# Substitutions in a nanobody designed against a euryarchaeal single-stranded DNA-binding protein

Target, a single-stranded DNA-binding protein from Euryarchaeota: MTLQKLSLADCIRNLKEGINDFYVEVEVLNVERRMITSKGNIFVRALIKEGDTIATLVVWSSVKNTKNIEVIERNPARIRIIRPIKPSEWGTKDYNVDIWAHENITKIEEI

Starting nanobody (VHH): EVQLVESGGGVVQPGGSLRLSCVASRIDFSKSVMAWYRQTPGNQRDWLATITSNGKKVYADSVKGRFTVSRDNAKNTVYLQMNSLRPEDTALYYCRDFYYGYWGQGTLVTVSS

The site comprised target strands bearing hydrophobic Leu29, Leu47 and Ile54 among polar and charged residues, together with loops carrying Glu32, Asp52, Tyr95 and Asn96. The starting binder met it through CDR2, CDR3 and framework Trp47. Both chains are numbered sequentially, without an antibody numbering scheme.

All structures and outcomes here were computed, and no affinity was measured. Each variant was built on the best design so far, the incumbent, and compared with it. Substitutions always refer to the binder.

## CDR3 and the neighboring CDR2 positions

The first variant combined Y99P and Y100R. Binder Tyr99 had hydrogen-bonded to target Asn30, packed on Glu32 and Arg45, and paired its backbone with that of Asn96; binder Tyr100 had rested on target Tyr95. Per the model, the pair probably impaired recognition, and no reliable pose emerged. Two aromatic rings were removed at once, and proline, lacking an amide hydrogen, may also have disturbed the backbone pairing.

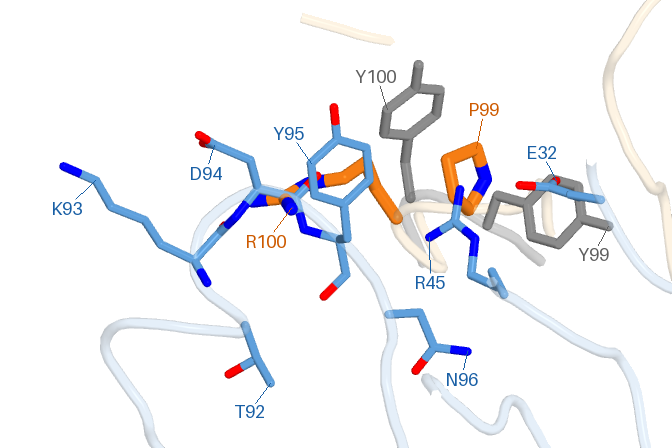
Y99P and Y100R overlaid on the earlier pose near target Glu32, Arg45, Tyr95 and Asn96, with old side chains gray, new ones orange and target residues blue. Only one of the repeated predictions is pictured each time, with dashes for its possible hydrogen bonds; the text goes by what most predictions agree on, which may be fewer bonds.

K56L with Y99A replaced binder Lys56, which grazed target Leu29, and the same Tyr99. The computed verdict was reduced binding, with the complex left uncertain. Alanine can keep backbone hydrogen bonds but cannot cover a ring's surface, a plausible cause that could not be separated from K56L.

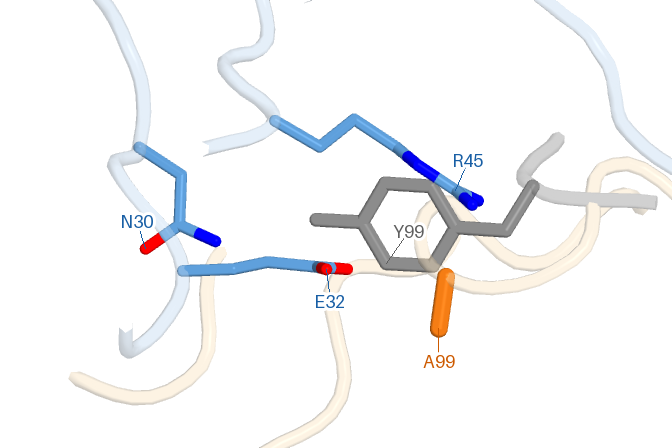
Y99A beside target Asn30, Glu32 and Arg45.

T50I altered binder Thr50, which packed against target Ile54. The predicted change in binding was a decrease, and the model could not place the variant with confidence. Although isoleucine might seem suited to a hydrophobic neighbor, its extra bulk or the missing hydroxyl was apparently unfavorable.

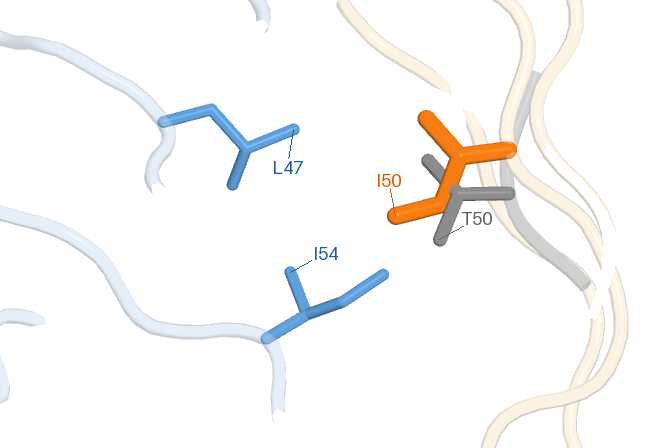
T50I beside target Leu47 and Ile54.

K56E and Y100L changed the binder residues lying near target Leu29 and on Tyr95, respectively. Introducing them was expected to lower binding, and no dependable pose resulted. Glutamate may have been repelled by nearby target Glu27, or leucine may have been a poor substitute for ring-to-ring packing.

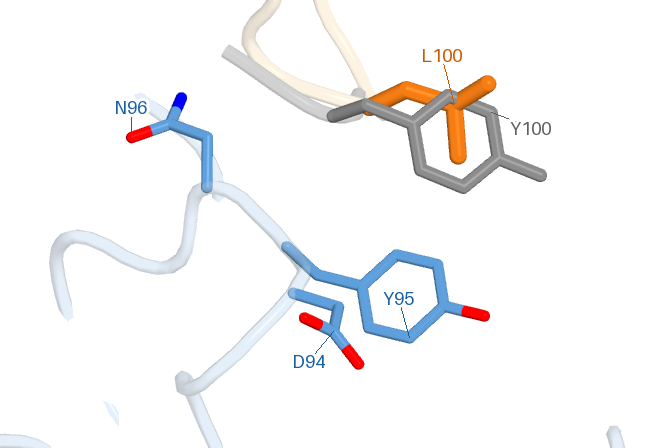
Y100L beside target Asp94, Tyr95 and Asn96.

F98Y and Y99W changed binder Phe98, which packed on target Leu47, Ile54 and Ala55 and made a backbone hydrogen bond to Asn96, along with the adjacent Tyr99. Grafting them onto the incumbent improved its modelled grip, and both were carried forward.

Binder Tyr98 kept the target contacts except Ala55. Trp99 retained the Glu32 and Arg45 packing and the backbone pairing, exchanged the Asn30 hydrogen bond for one to Glu32, and reached Ala46 and Thr56. Elsewhere, binder Thr50 eased off target Ile54, and binder Asp61 lost both a backbone hydrogen bond and a like-charge approach to target Asp52. The broader indole was a plausible contributor, though neither substitution was tested alone.

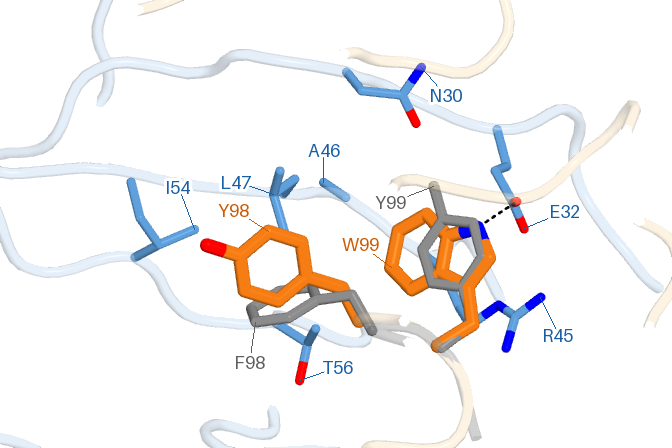
F98Y and Y99W among target Asn30, Glu32, Arg45, Ala46, Leu47, Ile54 and Thr56.

R96N with Y98F changed binder Arg96, now only brushing target Asn96, and removed the hydroxyl from Tyr98 over target Leu47 and Ile54. With both present, the binder's hold was predicted to loosen greatly, and its placement became uncertain. Phenylalanine had been accommodated in the starting design, so Arg96 may have helped shape CDR3, but the contacts did not explain so large a loss.

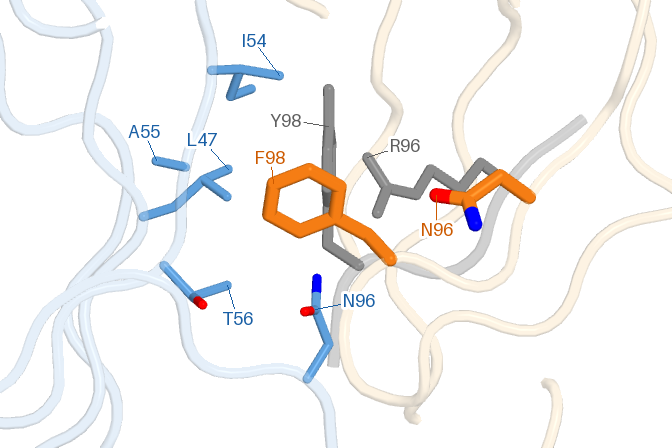
R96N and Y98F near target Leu47, Ile54 and Asn96.

## CDR1 and CDR2 over the target strands

V33P replaced binder Val33, which lightly touched target Asn30 and Leu47. Per the model, it probably enhanced recognition by a large margin, and it joined the incumbent. Pro33 packed on target Leu47, and binder Lys56 gained a salt bridge with target Glu27. The compact ring may have fitted the leucine closely while stiffening CDR1 in a useful conformation.

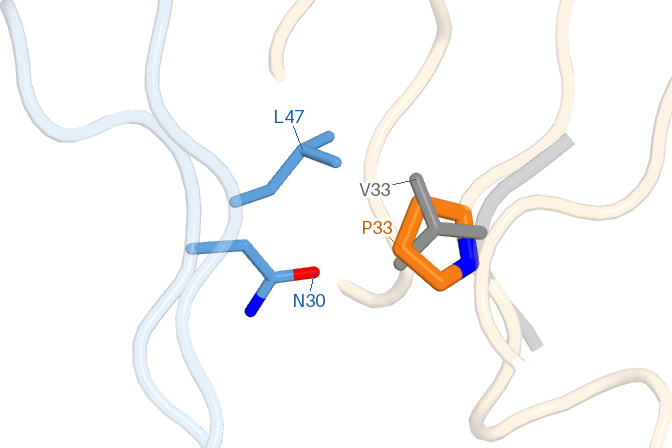
V33P beside target Asn30 and Leu47.

T50R lengthened binder Thr50, by then in only marginal contact with target Leu47 and Ile54. The computed verdict was sharply reduced binding, without a credible pose. A long, charged side chain was probably difficult to house against these hydrophobic residues.

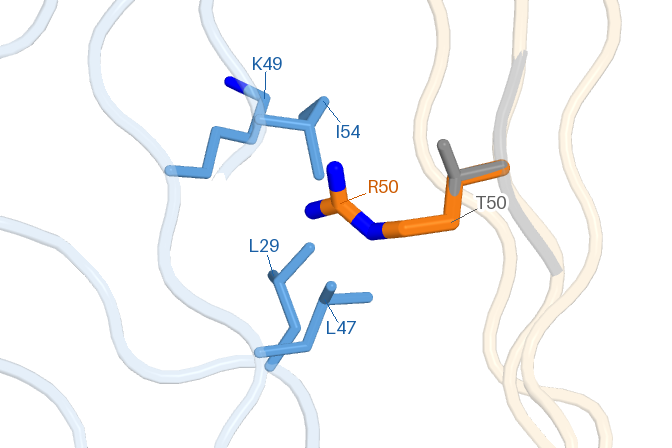
T50R overlaid on the earlier pose near target Leu29, Leu47, Lys49 and Ile54.

T50W with R96S changed the same threonine and the binder arginine skimming target Asn96. The predicted change in binding was a large decrease, and no pose could be trusted. Crowding by tryptophan would agree with the other enlargements at position 50, although losing Arg96 may have contributed.

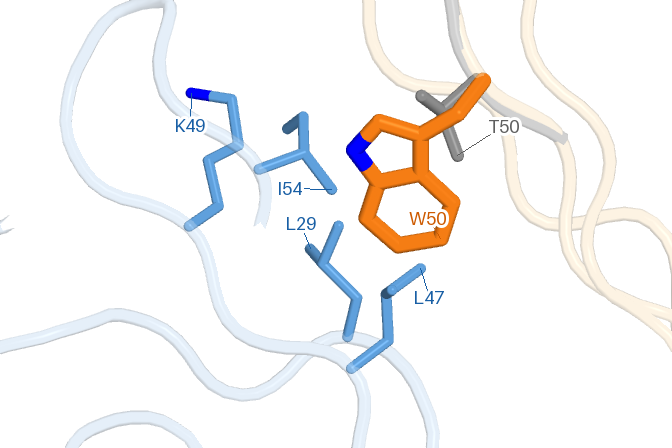
T50W overlaid on the earlier pose near target Leu29, Leu47, Lys49 and Ile54.

T52R and G101L enlarged binder Thr52, which packed on target Leu29 and Asn30, and Gly101, which just reached target Asn96. Introducing them was expected to lower binding substantially, and the complex was unresolved. Arginine may have overfilled a close contact, or leucine may have restricted a backbone that benefited from glycine's freedom.

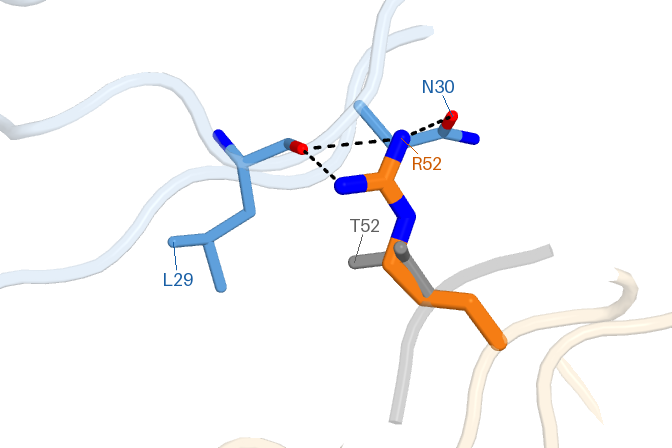
T52R beside target Leu29 and Asn30.

## The surface around target Leu47 and Ile54

R96N with Y98S altered the binder's faint contact with target Asn96 and its ring over Leu47 and Ile54. Grafting the pair onto the incumbent loosened its modelled grip. Binder Asn96 found no stable partner, while Ser98 made backbone hydrogen bonds to target Thr56 and Asn96 but lost the hydrophobic packing. Binder Trp99 gained contact with target Asn30, and binder Lys31 and Asp61 approached like charges at target Arg33 and Asp52. The added polar contact probably did not compensate for the missing ring.

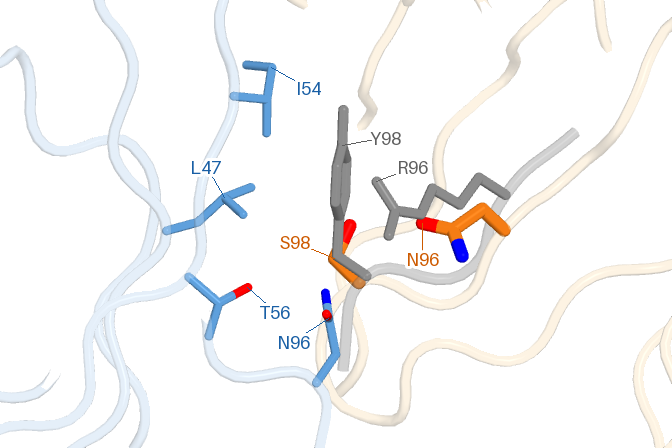
R96N and Y98S near target Leu47, Ile54, Thr56 and Asn96.

Y98L and G101Y replaced the same binder ring and the glycine bordering target Asn96. With both present, the hold was predicted to weaken. Leu98 preserved the tyrosine's contacts, and Tyr101 packed on target Asn96 and paired backbones with Asp94. Binder Arg96 gained a hydrogen bond to target Asn96 and binder Tyr102 packed on Asp94, but binder Ser53 lost a hydrogen bond to target Asn30. Gains along CDR3 may have come at the expense of CDR2, though the contacts offered no clear explanation.

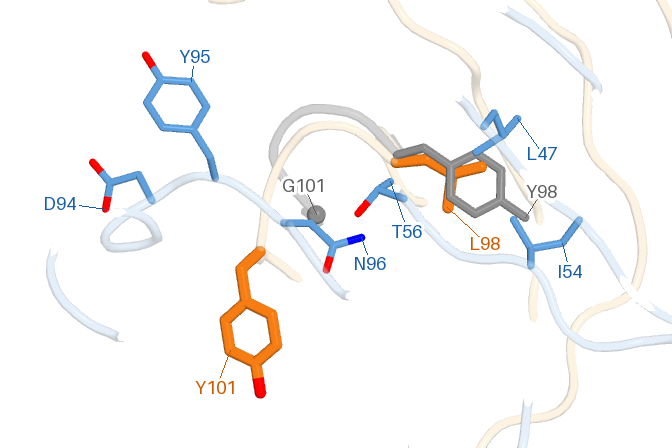
Y98L and G101Y near target Leu47, Ile54, Asp94 and Asn96.

P33Y replaced the binder proline resting on target Leu47. Per the model, it probably impaired recognition severely, leaving no convincing pose. Since valine had been accommodated and proline preferred, the space appeared too small for tyrosine, which also gave up proline's backbone constraint.

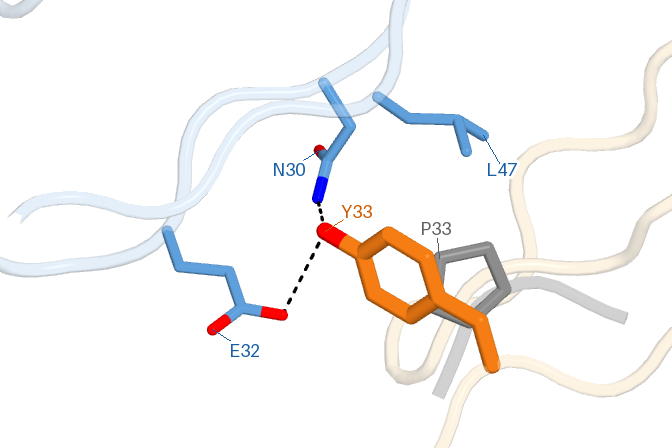
P33Y beside target Asn30, Glu32 and Leu47.

K56L with Y98F changed the binder lysine paired with target Glu27 and the tyrosine over Leu47 and Ile54. The computed verdict was reduced binding. Binder Phe98 retained the tyrosine's contacts, whereas Leu56 packed on target Leu29 without the salt bridge. The lost charge pair was the more visible explanation, but a role for the hydroxyl was not excluded.

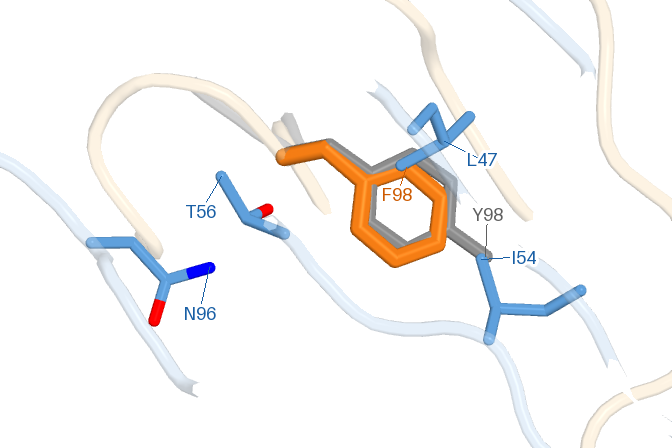
Y98F near target Leu47, Ile54, Thr56 and Asn96.

## The CDR2 edge and the CDR3 aromatics

K56R exchanged the binder's salt-bridge partner for target Glu27. The predicted change in binding was negligible, and the incumbent kept its lysine. Arg56 maintained the bridge, hydrogen-bonded to the backbone of target Val28 and packed on Leu29, while binder Trp99 added a backbone hydrogen bond to target Arg45. Positive charge seemed sufficient here, as the extra contacts brought no evident benefit.

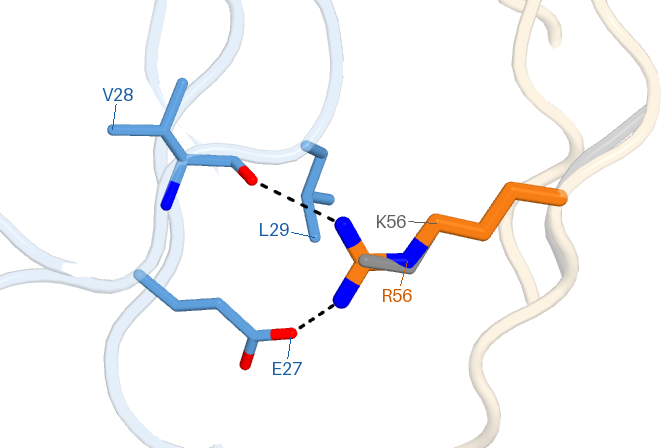
K56R beside target Glu27, Val28 and Leu29.

T50R and Y98S changed the two binder residues facing target Leu47 and Ile54, the first loosely and the second closely. Introducing them was expected to lower binding steeply, and the model settled on no reliable arrangement. T50R alone had been comparably damaging, so the serine's share was unknown.

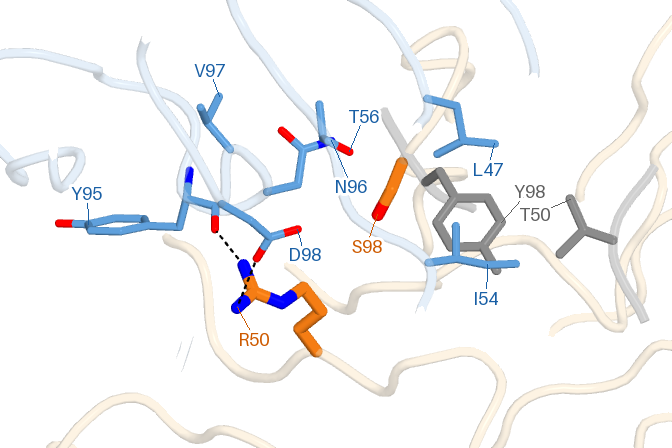
T50R and Y98S near target Leu47, Ile54, Thr56 and Asn96.

S53Q with K56Y replaced binder Ser53, which bonded to target Asn30 through both side chain and backbone, and Lys56, which paired with Glu27. Grafting them onto the incumbent greatly loosened its modelled grip. Gln53 retained a hydrogen bond to target Asn30 but not the backbone one, Tyr56 merely grazed target Leu29, and binder Thr52 lost its packing there. The larger side chains may have displaced CDR2, compounding the loss of the salt bridge.

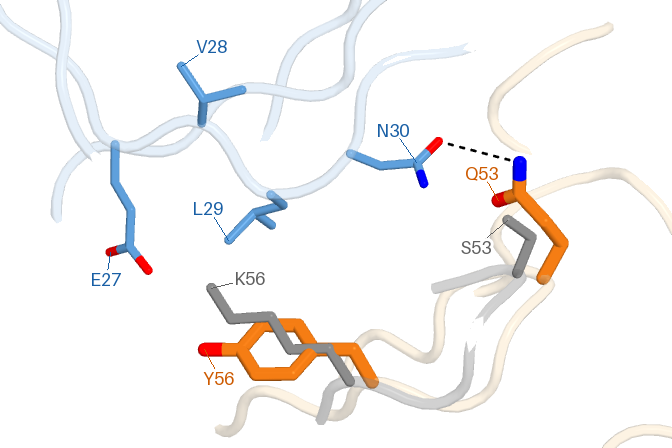
S53Q and K56Y beside target Glu27, Val28, Leu29 and Asn30.

Y98G removed the binder side chain covering target Leu47 and Ile54. In its absence, the hold was predicted to loosen greatly. Gly98 made a backbone hydrogen bond to target Thr56 in place of Asn96, and binder Trp99 lost its packing on Thr56. Binder Arg96 gained a hydrogen bond to target Asn96, but the like-charge approaches of binder Lys31 and Asp61 returned. This single substitution suggested that the ring both buried hydrophobic surface and steadied CDR3.

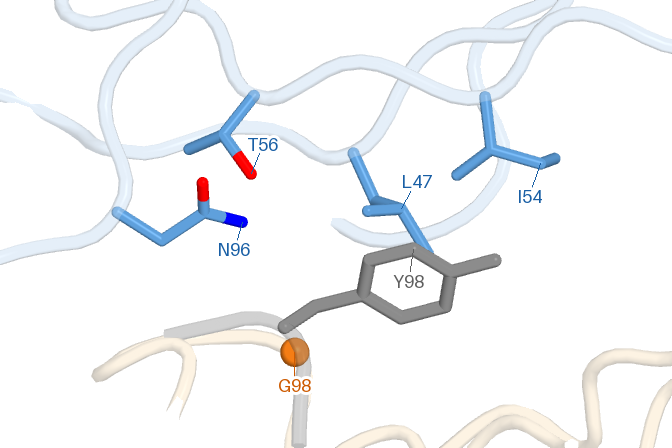
Y98G near target Leu47, Ile54, Thr56 and Asn96.

Y98F with W99F changed that ring and binder Trp99, which then spanned target Glu32, Arg45, Ala46, Leu47 and Thr56. Per the model, the pair probably impaired recognition. Phe98 preserved its predecessor's contacts, and Phe99 kept the backbone pairing with target Asn96 but packed only on Arg45 and Tyr95. The smaller footprint at position 99 was the likelier cause, although it was not isolated.

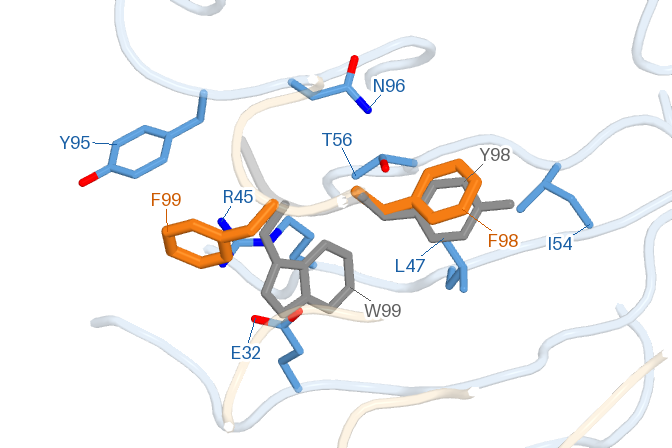
Y98F and W99F among target Glu32, Arg45, Leu47, Ile54, Tyr95 and Asn96.

## What the target asks of a binder

The best design carried V33P, F98Y and Y99W. Its predicted binding was far better than that of the start, with a moderately confident interface.

Final sequence: EVQLVESGGGVVQPGGSLRLSCVASRIDFSKSPMAWYRQTPGNQRDWLATITSNGKKVYADSVKGRFTVSRDNAKNTVYLQMNSLRPEDTALYYCRDYWYGYWGQGTLVTVSS

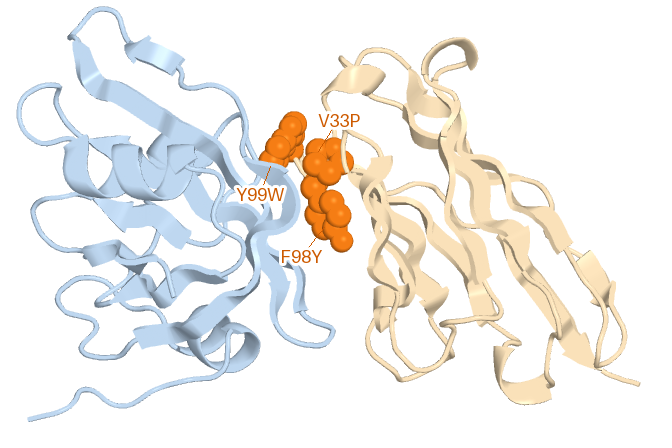
The final complex, with the target pale blue, the binder pale orange and side chains that differ from the start as orange spheres.

The predictions favored covering target Leu47 and Ile54 with a compact proline at binder position 33 and an aromatic ring at 98. They favored a broad tryptophan at 99, reaching from target Glu32 to Thr56, with the CDR3 backbone bonded to target Asn96. The best design also kept Tyr100 on target Tyr95, small Thr52 and Ser53 against target Leu29 and Asn30, and a positive charge at 56 opposite target Glu27, where lysine and arginine served about equally. Binder Trp47 and Val58 flanked target Lys49 but were never varied.

The clearest changes to avoid, according to the predictions, were enlarging Thr50, placing a bulky ring at 33 and stripping the side chain from 98. Replacing Arg96 or Gly101, or removing the charge at 56, was also disfavored, although only ever in combination with other substitutions. Additional contacts did not by themselves improve predicted binding; the model favored side chains that fitted the available space while preserving the hydrophobic packing and the CDR2 polar contacts.